Editing an antibody Fv against a Klebsiella pneumoniae Fur family regulator

The target is a Fur family transcriptional regulator from Klebsiella pneumoniae, possibly a single domain of it. All structures and changes in binding described here are predictions, and none is measured.

Target sequence: MIESKKIRISPLRERVYNFVSHAKEKGPSAYQILELMKKYNPNAKPATVYRSLDYLQQAGIIVKIECCSKFIKKNNLSSDV

Starting Fv: VH: QVQLQQSGAELSKPGASVKMSCKASGYTSTNYLMHWIKQRPGQGLEWIGYIYPEDGHTEYNQNFKDKATLTADKSSSTAYMELSSLTSEDSAVYYCARDSGAIDYWGQGTTLTVSS VL: DIQLTQSPSSLAVSAGDNVTMSCKSSQSVYDEDEGQDELAWYQQKPGQSPKLLIYWADTRFSGVPDRFTGSGSGTDFTLTISRVQVEDLAIYYCHQSDDLSTFGGGTKLEIK

Co-folded model of the target and the binder:
Amino acid sequence: MIESKKIRISPLRERVYNFVSHAKEKGPSAYQILELMKKYNPNAKPATVYRSLDYLQQAGIIVKIECCSKFIKKNNLSSDV
Amino acid sequence: QVQLQQSGAELSKPGASVKMSCKASGYTSTNYLMHWIKQRPGQGLEWIGYIYPEDGHTEYNQNFKDKATLTADKSSSTAYMELSSLTSEDSAVYYCARDSGAIDYWGQGTTLTVSS
Amino acid sequence: DIQLTQSPSSLAVSAGDNVTMSCKSSQSVYDEDEGQDELAWYQQKPGQSPKLLIYWADTRFSGVPDRFTGSGSGTDFTLTISRVQVEDLAIYYCHQSDDLSTFGGGTKLEIK
Repeated sequence: MIESKKIRISPLRERVYNFVSHAKEKGPSAYQILELMKKYNPNAKPATVYRSLDYLQQAGIIVKIECCSKFIKKNNLSSDV
Repeated sequence: QVQLQQSGAELSKPGASVKMSCKASGYTSTNYLMHWIKQRPGQGLEWIGYIYPEDGHTEYNQNFKDKATLTADKSSSTAYMELSSLTSEDSAVYYCARDSGAIDYWGQGTTLTVSS
Repeated sequence: DIQLTQSPSSLAVSAGDNVTMSCKSSQSVYDEDEGQDELAWYQQKPGQSPKLLIYWADTRFSGVPDRFTGSGSGTDFTLTISRVQVEDLAIYYCHQSDDLSTFGGGTKLEIK
């Protein structure tokens, strides 16, 4: 039985979400998010970014656009009313 | 269900190279890290490295940087590890394993025997 | 490099006993970016692949019996097995993923 997951927002997960949310085009790639994270934390670890993207996708907050390997927030996926 | 199906046992000679595979099914392989782990007979687990299949980014244990090469084919959901310049010290079982916040699923292992 | 030291290296107990084993890291495995200890415990039975028991120091993986308990934080971690059963014969490994990845040397559990 699968239950709704409670969302745990860490400083990293919040910052990753903010990078995804502020992207204007098709959203950033995982590599672009890592590069942005290194500006805030020069010791940013690639695995931590990848796990945060996984977490945010599983929580239903962001989605990956498969054609381009880009991430966007869930609300941007729907452009309708 | 998550499954990691590894390629069959390998018998190799010293100095050769071998490439083994790990086919993922039951999940979107490009969303998760894939680790490779070595275990020699009667010994513990030794982390080799990981790959992020989506973009091909790799990180290695320093001890394996000149030994192992990790690649992935997104279209077939298959990760690969190539071991070069084989010696008897490379005789081991090699596991691939998925990371979803922790390493949660392991392949069955590929046994490599390097005989002189 | 984060190193993990497990103790004891082996122990033998009777079925029904409670056992405790330790994993100590050379530096904190608390991932400040994710807000959790990146410490896991694995069980490897003879002839089998390892299986995840505990992640984030104290969270049981799906399907793991509640007699397996993880505890600790920072650098000192413990796996406790209550009412040990014959099928718990295995080697237990701790693992950190805060900075790259490292396995401990293992604790072998034998049943007398």

Residues are numbered sequentially along each chain, not by an antibody scheme. The starting design sits mainly on the target's helical stretch from Pro46 to Gln58. Heavy-chain Leu33 and the CDR-H2 loop gather around target Ala47 and Tyr50, while heavy-chain Asp99 and Glu54 form salt bridges with target Arg51 and Lys64, respectively. Light-chain Asp98 pairs with target Lys45, and CDR-L1 reaches the target's Arg8, Ser10 and Leu12. Each trial is made on the best design so far, called the parent, and compared with it.

Trial 1 makes heavy-chain D55I in CDR-H2, and it scores above the parent. The aspartate hydrogen-bonds to target Tyr50 and rests against it. Isoleucine gives up that bond but lies against target Ala30 and Tyr31 as well, and heavy-chain His57 now hydrogen-bonds to target Tyr50. This largely nonpolar patch probably suits an uncharged side chain better than a carboxylate, which is costly to shield from water. The edit is carried forward.

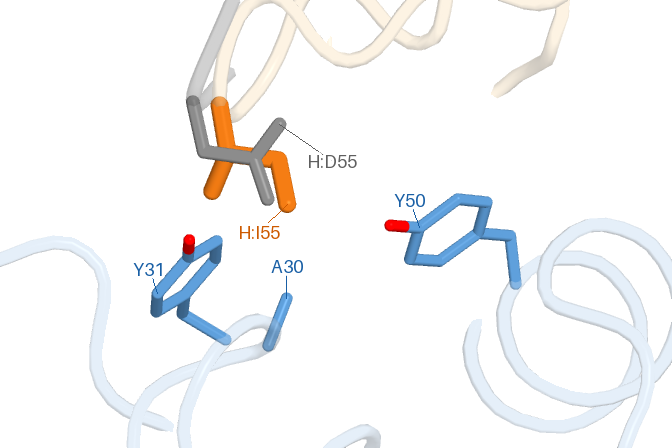
Heavy-chain D55I beside target Ala30, Tyr31 and Tyr50, with the old side chain gray, the new one orange and target residues blue. These views use one predicted model apiece and draw its polar contacts as dashes; the discussion ignores those that don't recur across predictions.

In trial 2, heavy-chain Y52F has a negative predicted effect. Either ring at this CDR-H2 position lies against target Tyr50, but with the hydroxyl gone, heavy-chain Tyr32 loses its hydrogen bond and packing with target Gln58. The hydroxyl may help seat the loops, though the contacts do not establish a cause. Tyrosine stays.

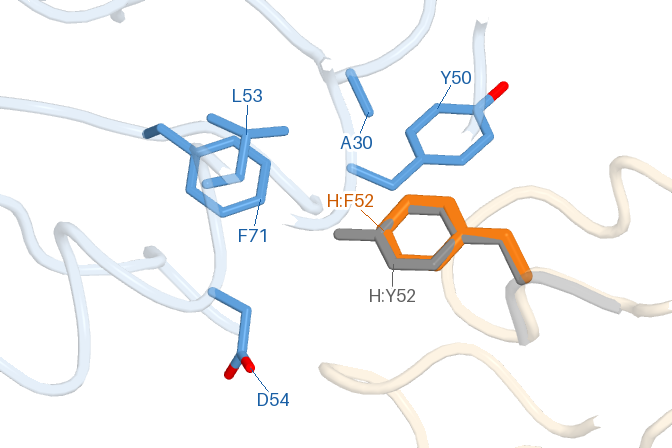
Heavy-chain Y52F with target Ala30, Tyr50, Leu53, Asp54 and Phe71.

Trial 3 combines heavy-chain I55Y with light-chain T59W and scores far below the parent. The complex cannot be modelled reliably, so there are no new contacts to read. In the parent, heavy-chain Ile55 fits against target Ala30, Tyr31 and Tyr50, whereas light-chain Thr59 in CDR-L2 has no consistent partner. Crowding by the tyrosine is plausible, but the tryptophan could also be responsible. Both edits are dropped.

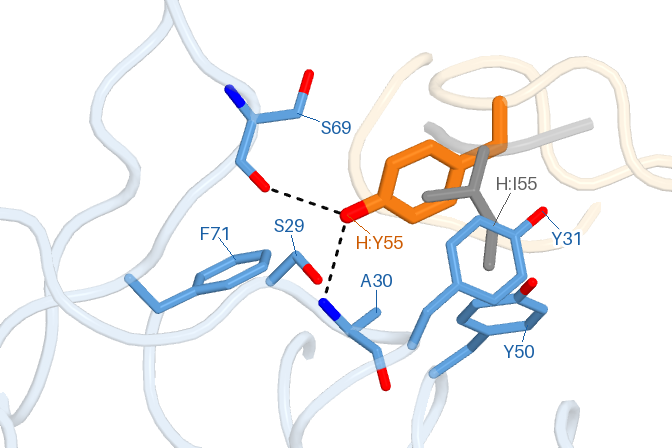
Heavy-chain I55Y among target residues including Ala30, Tyr31 and Tyr50.

Trial 4 pairs heavy-chain T28V with light-chain S97Y, and the predicted effect is neutral. Heavy-chain position 28 trades a glancing contact with target Lys64 for one with Glu66. Light-chain position 97 hydrogen-bonds to target Arg51 through its backbone, which presumably explains why the bond survives a new side chain. Heavy-chain Tyr32 gains a hydrogen bond to target Asp54 and light-chain Asp31 a salt bridge to target Lys45, while heavy-chain Glu54 loses its packing against target Ser69. The parent stands.

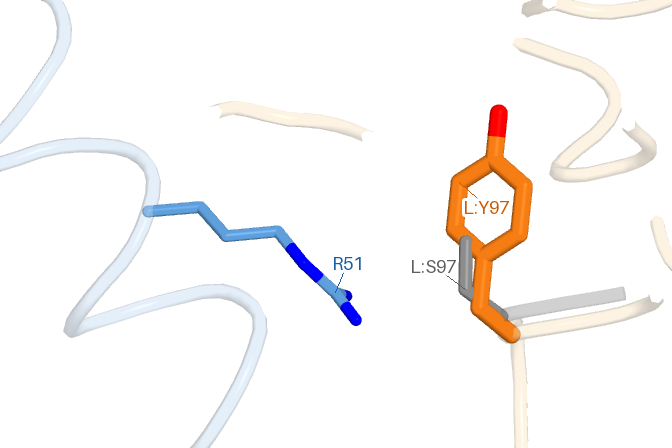
Light-chain S97Y next to target Arg51.

With heavy-chain Y32H and light-chain D33G, trial 5 scores level with the parent. Heavy-chain Tyr32 lies against target Asp54 and Gln58 and hydrogen-bonds to the latter, whereas histidine only grazes them. In CDR-L1, glycine exchanges the aspartate's packing and backbone bond with target Leu12 for a backbone bond to target Ser10, and light-chain Glu34 also leaves Leu12. The lost contacts seem dispensable or compensated. Neither edit is kept.

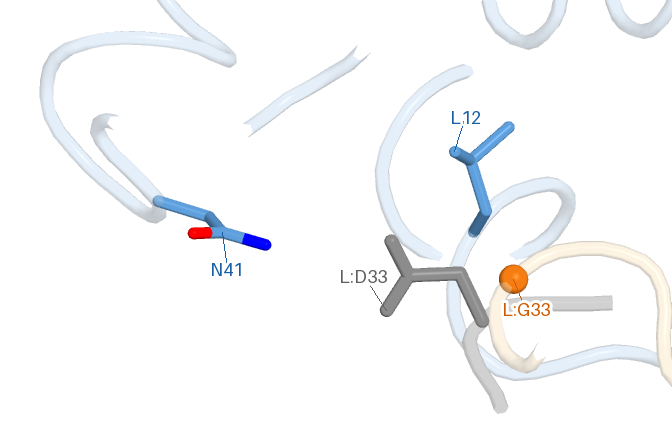
Light-chain D33G with target Leu12 and Asn41.

Trial 6 edits the same positions, as heavy-chain Y32A and light-chain D33E, and the predicted effect is positive. Glutamate, one methylene longer than aspartate, keeps the contacts with target Leu12 and adds a salt bridge to target Arg15, a hydrogen bond to Asn41 and a backbone bond to Ser10. Alanine only brushes target Asp54, but heavy-chain Ser100 now hydrogen-bonds to target Asp54 and Gln58, perhaps using room left by the ring. Heavy-chain Ile55 slips off target Ala30. Either edit or both could supply the gain, and both go forward.

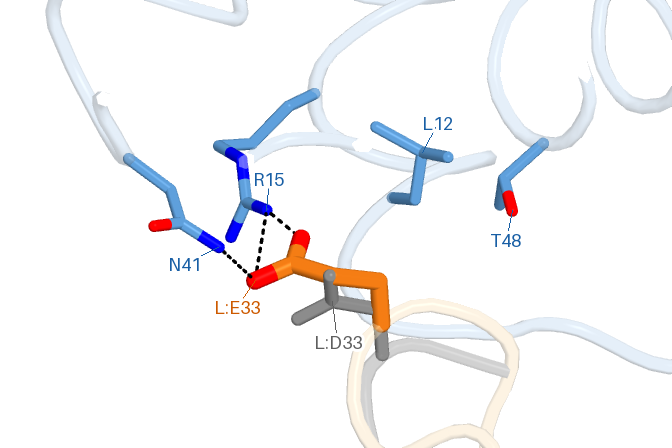
Light-chain D33E with target Leu12, Arg15, Asn41 and Thr48.

Heavy-chain E54D, in trial 7, scores above the parent. The shorter CDR-H2 acid retains the salt bridge to target Lys64, though it no longer lies along that lysine or hydrogen-bonds to target Ser69. Meanwhile the backbone of heavy-chain Thr30 gains a bond to target Lys64, and heavy-chain Ile55 returns to target Ala30. The same charge on a shorter arm may let the neighboring residues settle closer. This design becomes the parent.

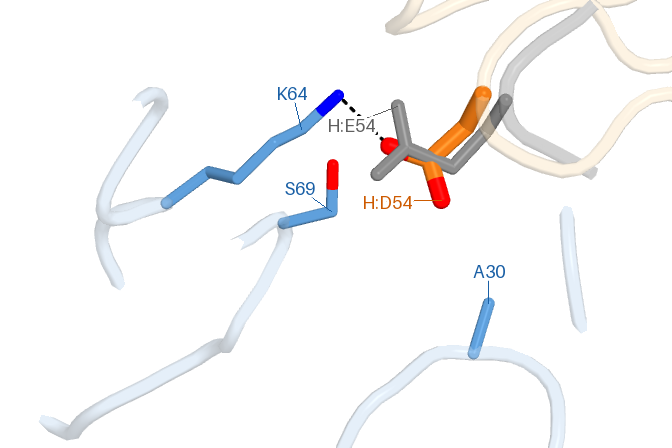
Heavy-chain E54D near target Ala30, Lys64 and Ser69.

Trial 8 brings heavy-chain I55N and light-chain Q36V, with essentially no predicted effect. Asparagine replaces the isoleucine's packing with a hydrogen bond to target Tyr50. The light-chain glutamine only skims target Arg8 and Arg13, and valine skims Arg8 alone, while light-chain Glu34 loses contact with target Thr48. This suggests that removing the charge mattered in trial 1 as much as adding nonpolar surface, although the paired edit clouds the comparison. The parent is retained.

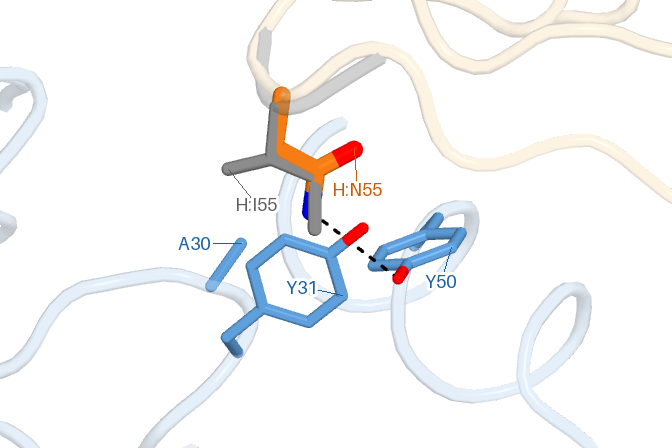
Heavy-chain I55N beside target Ala30, Tyr31 and Tyr50.

Trial 9 places heavy-chain G101D in CDR-H3 and scores about even with the parent. Glycine makes only faint contact with target Arg51, whereas aspartate forms a salt bridge with target Arg13. However, target Arg51 loses its packing with heavy-chain Leu33 and its bond to the backbone of light-chain Ser97. The gain and the losses may cancel, and glycine stays.

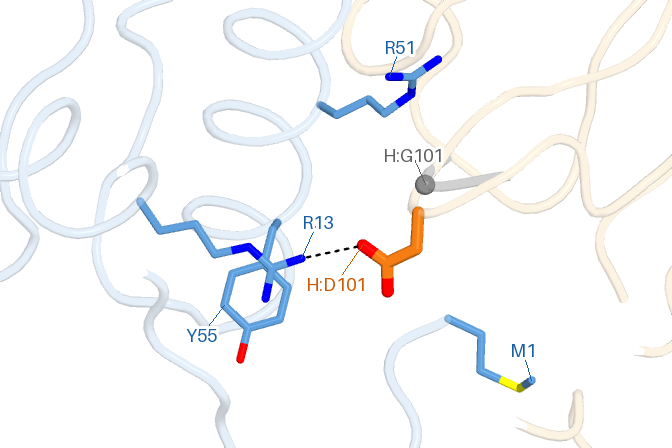
Heavy-chain G101D with target Met1, Arg13, Arg51 and Tyr55.

For heavy-chain L33F in trial 10, the predicted effect is strongly negative. Phenylalanine at this CDR-H1 site touches target Ala47, Tyr50 and Arg51, just as leucine does. Yet heavy-chain Tyr50 loses its bond to the backbone of target Ala47, and heavy-chain Ile55 loses target Ala30. A likely reading is that the larger, rigid ring props apart the center of the interface. Leucine is kept.

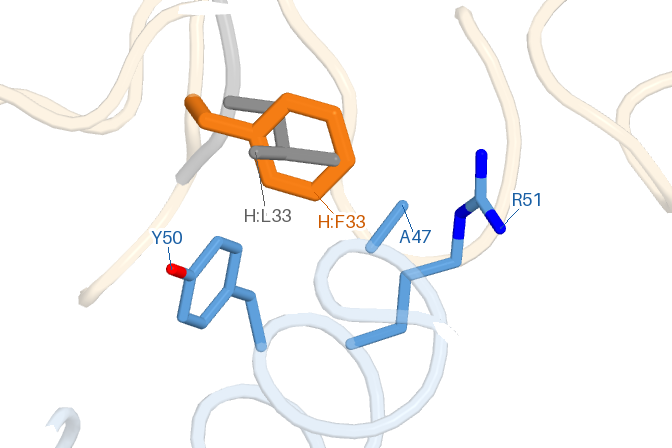
Heavy-chain L33F against target Ala47, Tyr50 and Arg51.

Trial 11, heavy-chain D99Y in CDR-H3, scores far below the parent. Tyrosine still lies against target Arg51 but cannot replace the aspartate's salt bridge. Heavy-chain Leu33 also loses that arginine, light-chain Glu33 its bond to target Asn41, and light-chain Glu34 its contact with target Thr48. Lost charge pairing and added bulk probably both contribute. The edit is discarded.

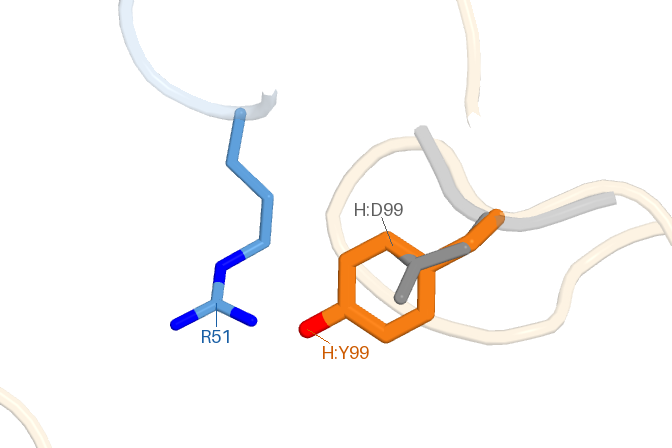
Heavy-chain D99Y beside target Arg51.

Trial 12 joins heavy-chain Y50V and I55F, and the predicted effect is large and negative. No dependable placement on the target emerges. Valine lacks the reach and hydroxyl with which heavy-chain Tyr50 covers target Ala47 and bonds to its backbone. Phenylalanine puts a ring where isoleucine meets target Ala30, Tyr31 and Tyr50, echoing trial 3. An aromatic there is therefore suspect, but neither trial isolates it. Both edits are left behind.

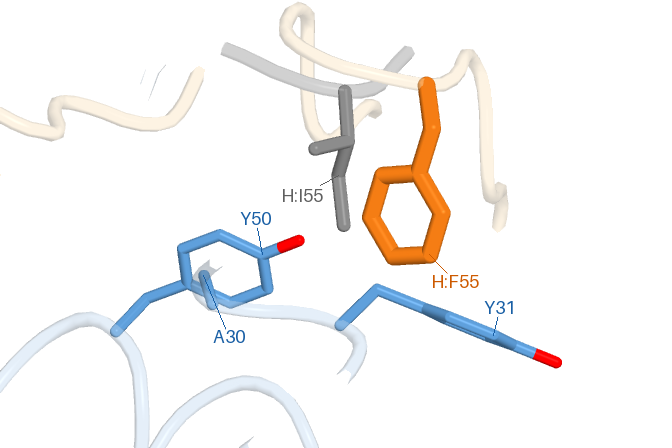
Heavy-chain I55F with target Ala30, Tyr31 and Tyr50.

In trial 13, light-chain Y55S scores on a par with the parent. Neither tyrosine nor serine at this framework position makes lasting contact with the target, which fits the indifference to so large a change in size. The edit is not adopted.

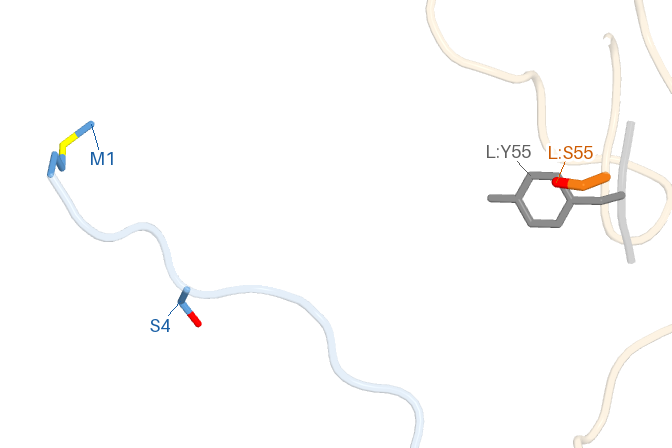
Light-chain Y55S with target Met1 and Ser4.

Trial 14 makes heavy-chain Y50W, for a neutral predicted effect. Tryptophan loses the tyrosine's bond to the backbone of target Ala47 but spreads across target Pro46, Ala47 and Tyr50. Broader packing appears to make up for the missing bond, so either ring can serve. The parent keeps tyrosine.

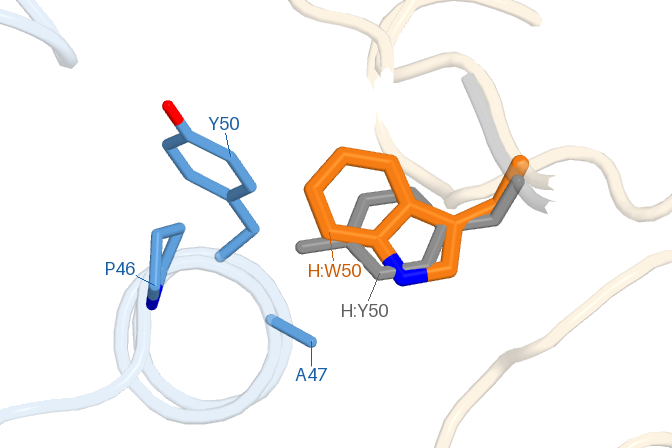
Heavy-chain Y50W near target Pro46, Ala47 and Tyr50.

Trial 15 combines heavy-chain T28N with light-chain G35E and scores above the parent. In CDR-H1, asparagine turns the threonine's marginal contact with target Glu66 into a hydrogen bond. In CDR-L1, where glycine hardly reaches target Arg8, glutamate rests against target Pro11. Its charge may suit this arginine-rich region, although it forms no salt bridge. Light-chain Glu33 loses its bond to target Asn41. The contributions of the edits cannot be separated, and both are kept.

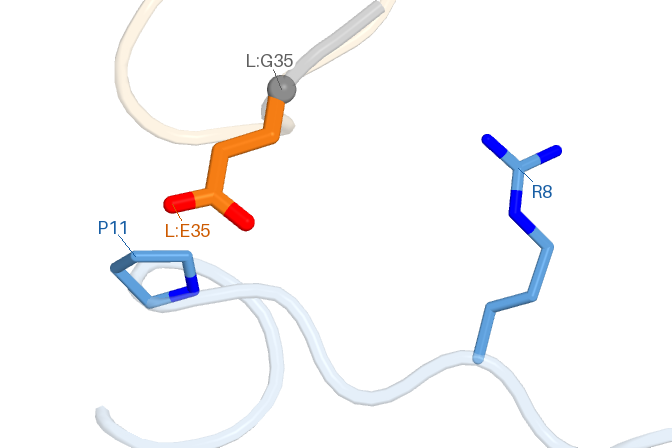
Light-chain G35E with target Arg8 and Pro11.

The best design overall comes from trial 15 and carries heavy-chain T28N, Y32A, E54D and D55I with light-chain D33E and G35E. It scores far above the starting design, and its interface is predicted with confidence.

Final Fv: VH: QVQLQQSGAELSKPGASVKMSCKASGYNSTNALMHWIKQRPGQGLEWIGYIYPDIGHTEYNQNFKDKATLTADKSSSTAYMELSSLTSEDSAVYYCARDSGAIDYWGQGTTLTVSS VL: DIQLTQSPSSLAVSAGDNVTMSCKSSQSVYDEEEEQDELAWYQQKPGQSPKLLIYWADTRFSGVPDRFTGSGSGTDFTLTISRVQVEDLAIYYCHQSDDLSTFGGGTKLEIK

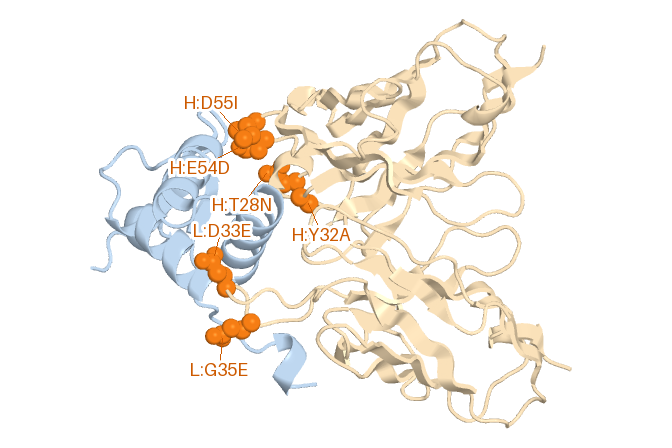
The whole final complex, with the target pale blue, the binder pale orange and side chains that differ from the start as orange spheres.

Against this target, the predictions favor a closely fitted, uncharged center over target Ala47 and Tyr50. That means leucine at heavy-chain 33, tyrosine or tryptophan at heavy-chain 50, and tyrosine at heavy-chain 52. Heavy-chain 55 does well with isoleucine, and asparagine appears tolerable.

Around that center, they favor acids of suitable length facing the target's basic residues: heavy-chain Asp99 for Arg51, heavy-chain Asp54 for Lys64, light-chain Glu33 for Arg15 and the unedited light-chain Asp98 for Lys45. Light-chain Glu33 is supported only together with heavy-chain Ala32, and light-chain Glu35 only together with heavy-chain Asn28.

The predictions disfavor phenylalanine at heavy-chain 33 or 52, tyrosine in place of heavy-chain Asp99 and, less certainly, an aromatic at heavy-chain 55 or valine at heavy-chain 50. An extra salt bridge need not improve predicted binding when existing contacts, such as those around target Arg51, are lost along the way.